A binder for this site had to cover a patch of hydrophobic side chains while accommodating the charges and exposed backbone groups around it. Burying nonpolar surface is generally favorable, but any polar group that loses its water in the process needs a new partner. The target was a formylmethanofuran dehydrogenase subunit E domain-containing protein from an unclassified Candidatus Bathyarchaeota, and the binder was a 94-residue minibinder. All structures and binding outcomes here were computed, not measured.

Target sequence: MKTAKSEINEELTSLIEKAADFHGHLGPFLVIGVRMGSSAKKVFNENAGESDELRVTARLPLLTPFSCILDGIQATTRCTVGNQKLRMENSQEKIAVYFEQENSDKTLRLHVNPKIIEYLKNRYSERASNEELAQEIASMPQSQLFIIEKR

Starting binder: NSPIDAGVELVESLEDKDEAQRELTKLFYDAAAFIRRLRKRIDEDPSLSKEEAAALQAEIDYVFDRFKSLAEKMKKKGVNISTEAFFFSAYGIQ

Here is the predicted structure of the unmutated complex.
Amino acid sequence: MKTAKSEINEELTSLIEKAADFHGHLGPFLVIGVRMGSSAKKVFNENAGESDELRVTARLPLLTPFSCILDGIQATTRCTVGNQKLRMENSQEKIAVYFEQENSDKTLRLHVNPKIIEYLKNRYSERASNEELAQEIASMPQSQLFIIEKR
Amino acid sequence: NSPIDAGVELVESLEDKDEAQRELTKLFYDAAAFIRRLRKRIDEDPSLSKEEAAALQAEIDYVFDRFKSLAEKMKKKGVNISTEAFFFSAYGIQ
Repeated sequence: MKTAKSEINEELTSLIEKAADFHGHLGPFLVIGVRMGSSAKKVFNENAGESDELRVTARLPLLTPFSCILDGIQATTRCTVGNQKLRMENSQEKIAVYFEQENSDKTLRLHVNPKIIEYLKNRYSERASNEELAQEIASMPQSQLFIIEKR
Repeated sequence: NSPIDAGVELVESLEDKDEAQRELTKLFYDAAAFIRRLRKRIDEDPSLSKEEAAALQAEIDYVFDRFKSLAEKMKKKGVNISTEAFFFSAYGIQ
């Protein structure tokens, strides 16, 4: 329970609960989206005095369950399709999410680590539940979940 | 007898890429849901004989293989769908 304190805290737990309530269920891909959004908030909140407009471009298969990542991002960042701060691009071969902010030259481009996809596939043979897998994703270090892409 | 065969025939028959993409996406969800229902029966129905469970598993395998084969054919026509997403959806991983 305490082994994940470096990546799980009360803020992350609250974000996951909010995202799951919005989305309708809890699963590992929803949490991947929450973790992406949380990473972006850390990068861009250090410019809080000048910047309040975050924008997101997500390149992923627009199919469940990969598309569940979008709800995690939306619930965490409040960048949504509806308010036009989240743009979706259908990519059937990779999962990449790009964050930028109007008053900053900072960008953040995250790829889901392919090893995480393989890990999740292997866990199905072990009959892991969606809740178990979500908890595992919530507790993993960011460096295991994501590869940060340079421009 | 499998519901996937009719869907495969429909998708393969469509010349318009946008129509083919829509029908392929519909088949994705229909086939994944079908697999999930059969897997739930295998896991939770204590009245199934060993032979009945094996038959359901064989149908699951057939549907999965048919969809993967269709996805490969359609990729050659420029109509793409993630078989990884299908895997996770069919196994109920979210």

In the starting model, the binder's second helix laid F28 and Y29 against L63 in a target loop. Its fourth helix set F88 among the target's F29, P65, F66, I117, L120 and K121, and its tail reached the target's H25 and N130. Each variant was made from the best design so far, the incumbent, and compared with it.

The first variant carried F28Y, in the second helix, and predicted binding was stronger. Phenylalanine had simply rested against the target's L63. Tyrosine kept that contact and added a hydrogen bond to the backbone of target T64, the likely source of the gain, since its hydroxyl can satisfy a polar group right beside a hydrophobic one. Elsewhere, binder I93 gained contact with target P28, and binder A85 lost contact with L63. This variant became the incumbent.

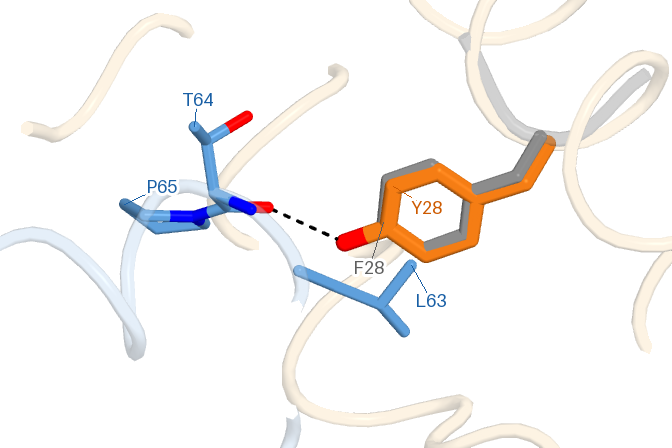
F28Y beside target L63, T64 and P65, with the old side chain in gray, the new one in orange and target residues in blue. Throughout, dashed lines are the polar contacts of just the one model drawn; some don't hold up in repeat predictions, and the text doesn't count them.

With E84R and F88P together in the fourth helix, predicted affinity fell sharply. E84 had leaned on target F66, and F88 had occupied the hydrophobic patch. The variant could not be placed reliably on the target, so its contacts were unknown. Proline may have disrupted the helix, and arginine may have been repelled by target K121, but their effects could not be separated.

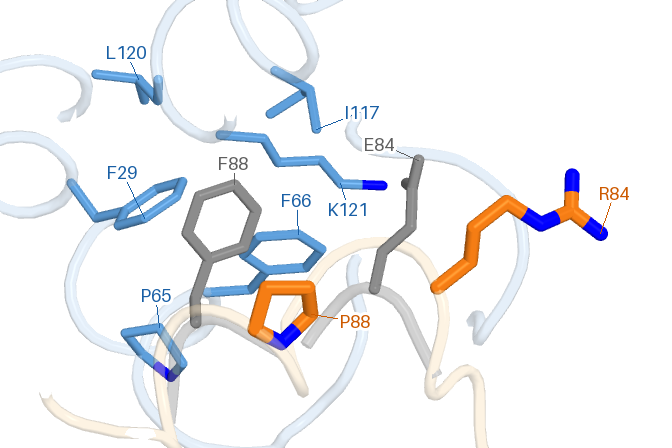
F88P and E84R laid onto the incumbent's pose, near target F29, P65, F66 and K121.

Y28M, on its own, weakened predicted binding. Methionine still touched target L63 but had no hydroxyl to offer the T64 backbone. Binder R39 also lost its hydrogen bond and packing with target Y124, and binder S82 its packing with target Q92. Like the comparison with phenylalanine, this suggested that nonpolar contact was only part of what Y28 supplied, and the tyrosine stayed.

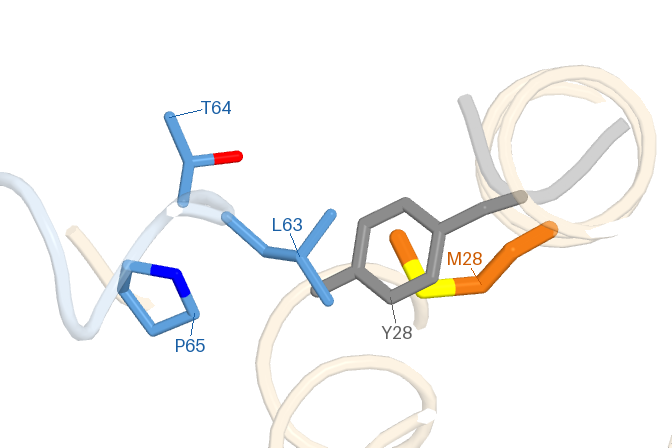
Y28M next to target L63, T64 and P65.

The pair Y29H and F87Y lowered predicted affinity and was dropped. Binder Y29 had lain against target L63 and hydrogen-bonded to the T64 backbone, whereas the shorter histidine only grazed L63. In the fourth helix, Y87 kept its predecessor's contact with target K121 and added a hydrogen bond to that residue's backbone. Target Y124 lost binder R39 and Y91 as partners and gained F88. The loss at position 29 plausibly outweighed the new bond, though neither replacement was tested alone.

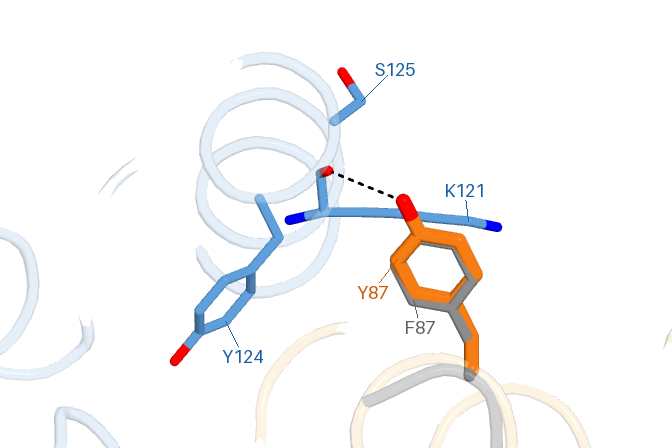
F87Y with target K121, Y124 and S125.

Combining F88M with Q94Y left predicted binding about the same, so the incumbent stood. Methionine, flexible and nonpolar, preserved the contacts of F88 except that with target L120. At the binder's C-terminus, tyrosine kept the backbone hydrogen bonds to target F29 and N130 and spread onto L26 and G27, while neighboring binder I93 lost touch with target P28 and F29. These gains and losses may have canceled.

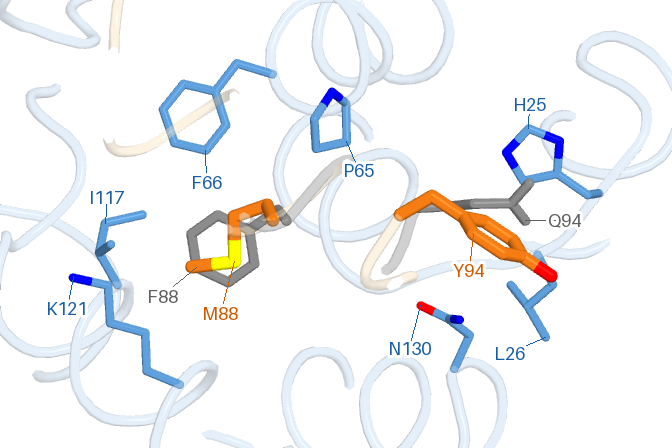
Q94Y and F88M among target H25, L26, P65, F66, I117, K121 and N130.

F87Q and Y91E, both in the fourth helix, made little difference to predicted affinity and were not kept. Glutamine gave up most of the contact with target K121. Glutamate, like the tyrosine before it, lay against target Y124 and hydrogen-bonded to it through the binder's backbone. Apparently neither position depended on an aromatic ring.

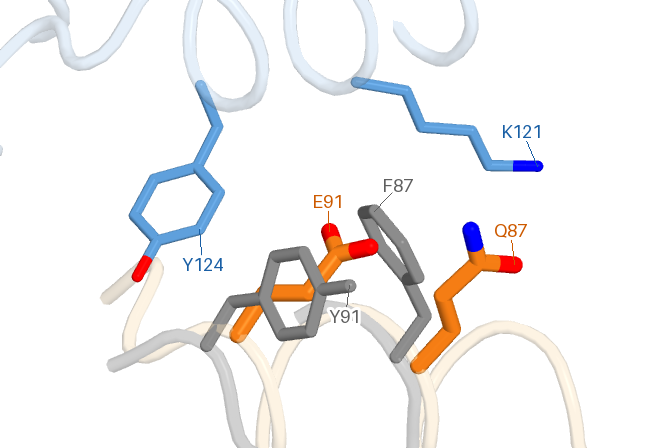
Y91E and F87Q alongside target K121 and Y124.

When F88W was paired with Q94E, predicted binding was much weaker. Tryptophan met the same target residues as F88. Glutamate retained the tail's backbone hydrogen bonds and gained a bond to target H25, although it no longer nestled against N130. Such modest contact changes did not explain so large a fall. Crowding by the bigger ring and the cost of partly burying a new charge were both possible causes.

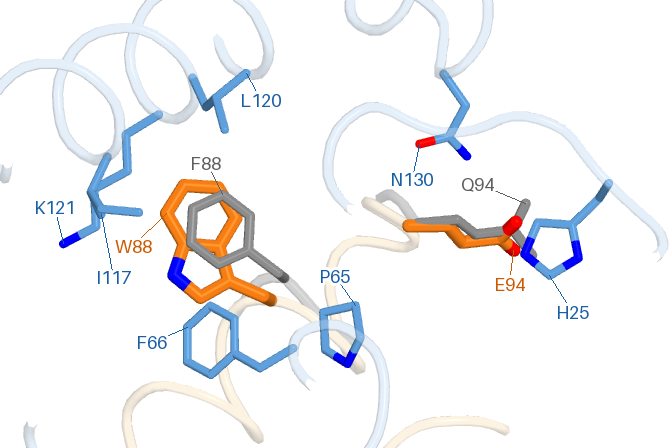
Q94E and F88W with target H25, P65, F66, I117, L120, K121 and N130.

A variant carrying Y28W and Y91F had lower predicted affinity than the incumbent. Tryptophan maintained contact with target L63, but neither it nor binder Y29 bonded to the T64 backbone. F91 stayed against target Y124 without the earlier backbone hydrogen bond, and the salt bridge from binder D43 to target R127 disappeared. Both positions were still aromatic, so the lost polar interactions seemed a reasonable explanation.

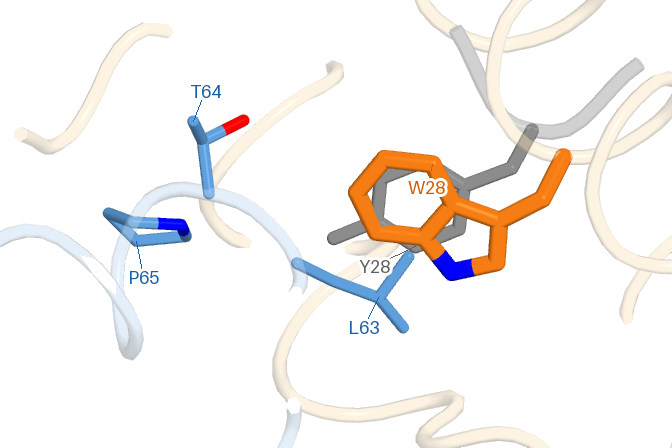
Y28W beside target L63, T64 and P65.

A85L and S89W enlarged two small residues of the fourth helix, and predicted affinity fell steeply. Alanine had touched target F66, and leucine reached P61, L63 and P65 as well. Tryptophan pressed against target T64 and P65, which serine had only skimmed. Meanwhile, binder S82 lost its packing against target P61 and Q92, as did binder E84 against F66. The added bulk may have wedged the helix away from its seat, a reminder that extra contacts need not mean a better fit.

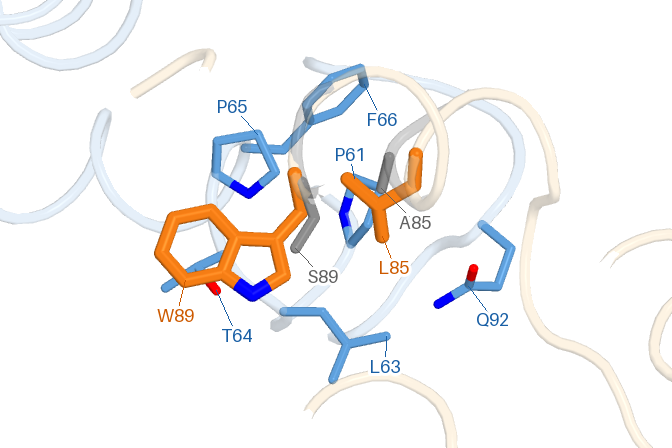
A85L and S89W facing target P61, L63, T64, P65, F66 and Q92.

S89F with I93L gave weaker predicted binding. In the incumbent's tail, I93 had sat among target P28, F29, Y124 and L133. In the variant, the binder adopted a different pose, and neither new side chain made lasting contact with the target. A ring at position 89 may have been hard to accommodate, or leucine's different branching may have suited the tail's niche poorly.

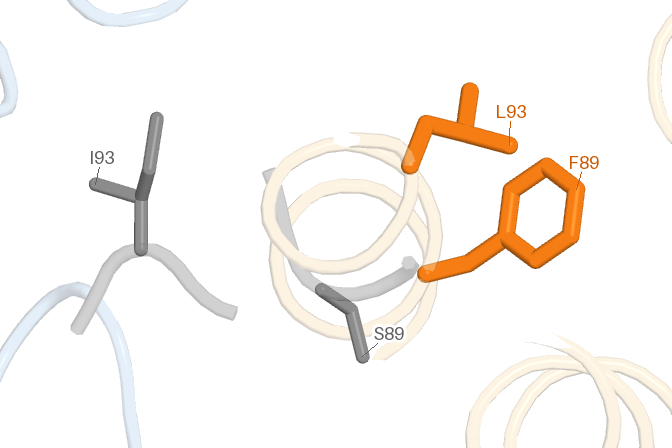
I93L and S89F, with the old binder laid onto the new pose and no target residue close enough to draw.

After the single replacement S13T, predicted affinity was essentially unchanged. This position lay in the first helix, where neither serine nor threonine engaged the target, so a conservative change had little to act on. The incumbent still differed from the start only by F28Y.

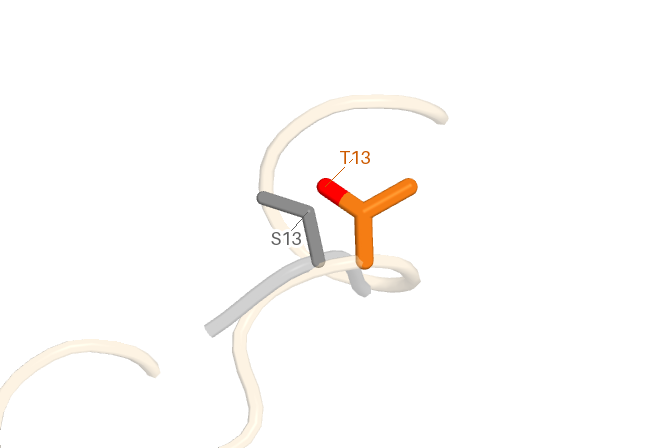
S13T, with no target residue near enough to be shown.

I81Y and F88S together also left predicted binding about level, and were not carried forward. In the loop before the fourth helix, tyrosine only brushed target L63, where isoleucine had rested. Serine kept just P65 from the target patch that F88 had covered, and binder R39 lost target Y124. New hydrogen bonds joined binder Y29, V79 and N80 to target T64, Q92 and L62, respectively. They may have compensated, but the contacts did not fully explain why so much hydrophobic packing could be spared.

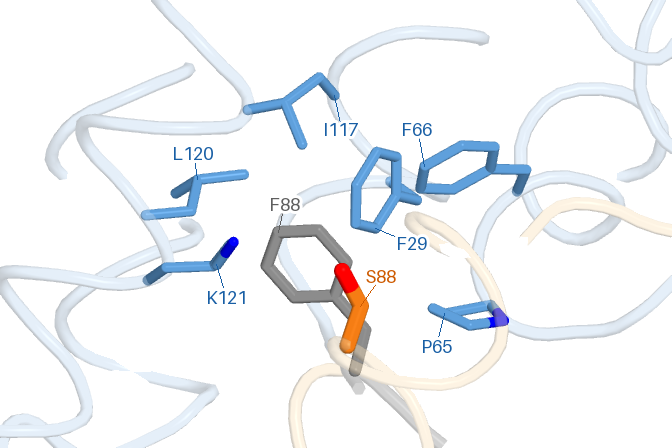
F88S amid target F29, P65, F66, I117, L120 and K121.

With F87E and Q94N, predicted affinity rose. Where phenylalanine had only leaned on target K121, glutamate formed a salt bridge with it. Asparagine, one methylene shorter than glutamine, preserved the tail's contacts with target H25 and N130 and its backbone hydrogen bonds. The charge pair was the more visible explanation, although the credit could not be assigned to either replacement. Both joined Y28 in the new incumbent.

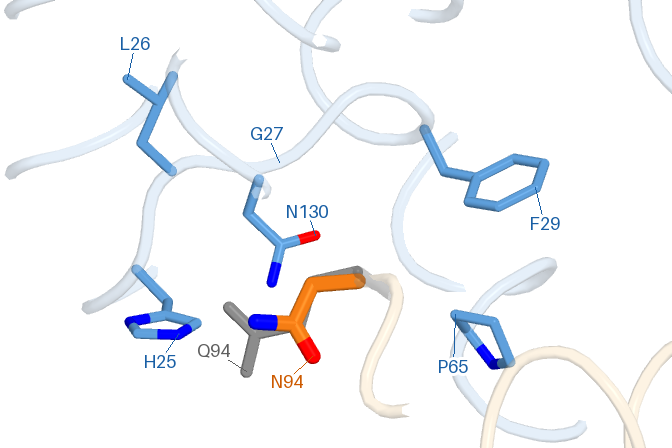
Q94N near target H25, L26, G27, F29, P65 and N130.

A6K combined with Y28M made predicted binding far weaker, and the incumbent was retained. Position 6, in the first helix, had no persistent target contact before or after. Methionine again kept target L63 and forfeited the hydrogen bond to the T64 backbone. The direction matched that of Y28M alone, but the contacts left the larger fall unexplained, and the lysine may have contributed.

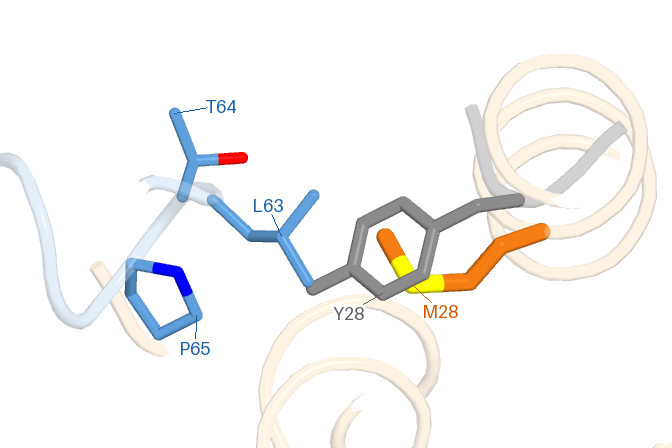
Y28M against the target's L63, T64 and P65.

N80P and Y91H strengthened predicted binding. In the loop before the fourth helix, proline settled against target Q92, which asparagine had scarcely reached. Proline also restricts the backbone, and may have held this loop in a shape suited to binding. Histidine kept the contact that tyrosine had made with target Y124. Their separate contributions were unknown, and both passed into the incumbent.

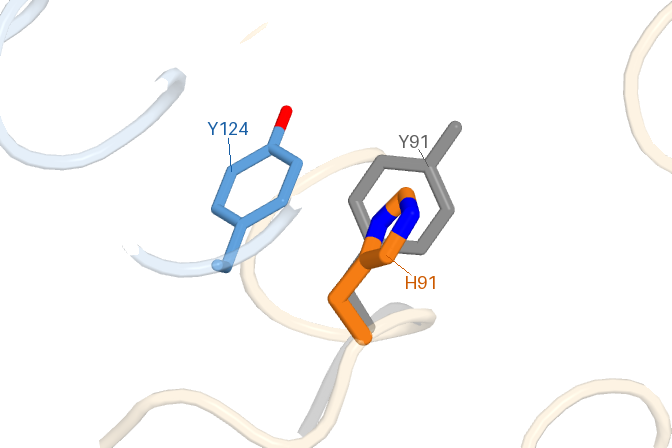
Y91H beside target Y124.

On introducing R39E and S89V, predicted affinity fell. Binder R39, in the second helix, had sat near the like-charged target R127, so reversing its charge might have been expected to help, yet glutamate found no stable partner on the target. Valine, like serine, made only glancing contact with target T64 and P65. The contacts offered no clear cause. Glutamate may have been repelled by the binder's own D43, a helical turn away, or the branched valine may have suited its helix poorly.

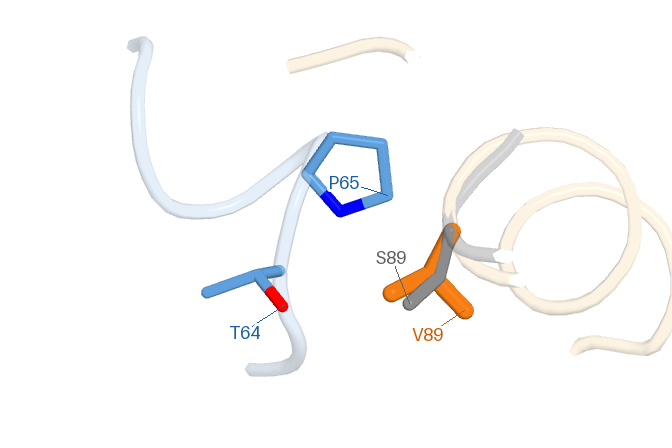
S89V near target T64 and P65.

The best design overall carried F28Y, N80P, F87E, Y91H and Q94N. Its predicted binding was far stronger than that of the start, and its interface was modelled with confidence.

Final binder: NSPIDAGVELVESLEDKDEAQRELTKLYYDAAAFIRRLRKRIDEDPSLSKEEAAALQAEIDYVFDRFKSLAEKMKKKGVPISTEAFEFSAHGIN

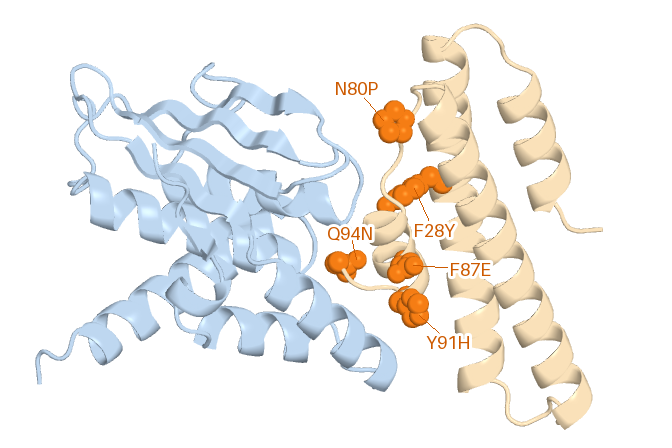
The whole final complex, with the target in pale blue, the binder in pale orange and the side chains that differ from the start as orange spheres.

Most clearly, the predictions favored tyrosine at binder positions 28 and 29, where a ring could cover target L63 while a hydroxyl bonded to the T64 backbone. The evidence was firmest at 28, where single replacements ranked tyrosine above phenylalanine and methionine. Phenylalanine at 88 covered the hydrophobic patch around target P65 and F66, although methionine and even serine were tolerated in particular pairs. In the tail, I93 supplied nonpolar contact, while G92 and N94 bonded through their backbones.

Around this core, the favored design matched charges, pairing binder D43, K75 and E84 with target R127, E93 and K121, respectively. Glutamate suited position 87, though in the final model it hydrogen-bonded to target Y124 instead of bridging to K121. Proline at 80 and histidine at 91 were favored as a pair. The predictions argued against losing the hydrogen bonds to T64 and, on the evidence of paired replacements only, against larger side chains at 85 and 89, proline or tryptophan at 88, reversed charges at 39 and 84, and glutamate at 94.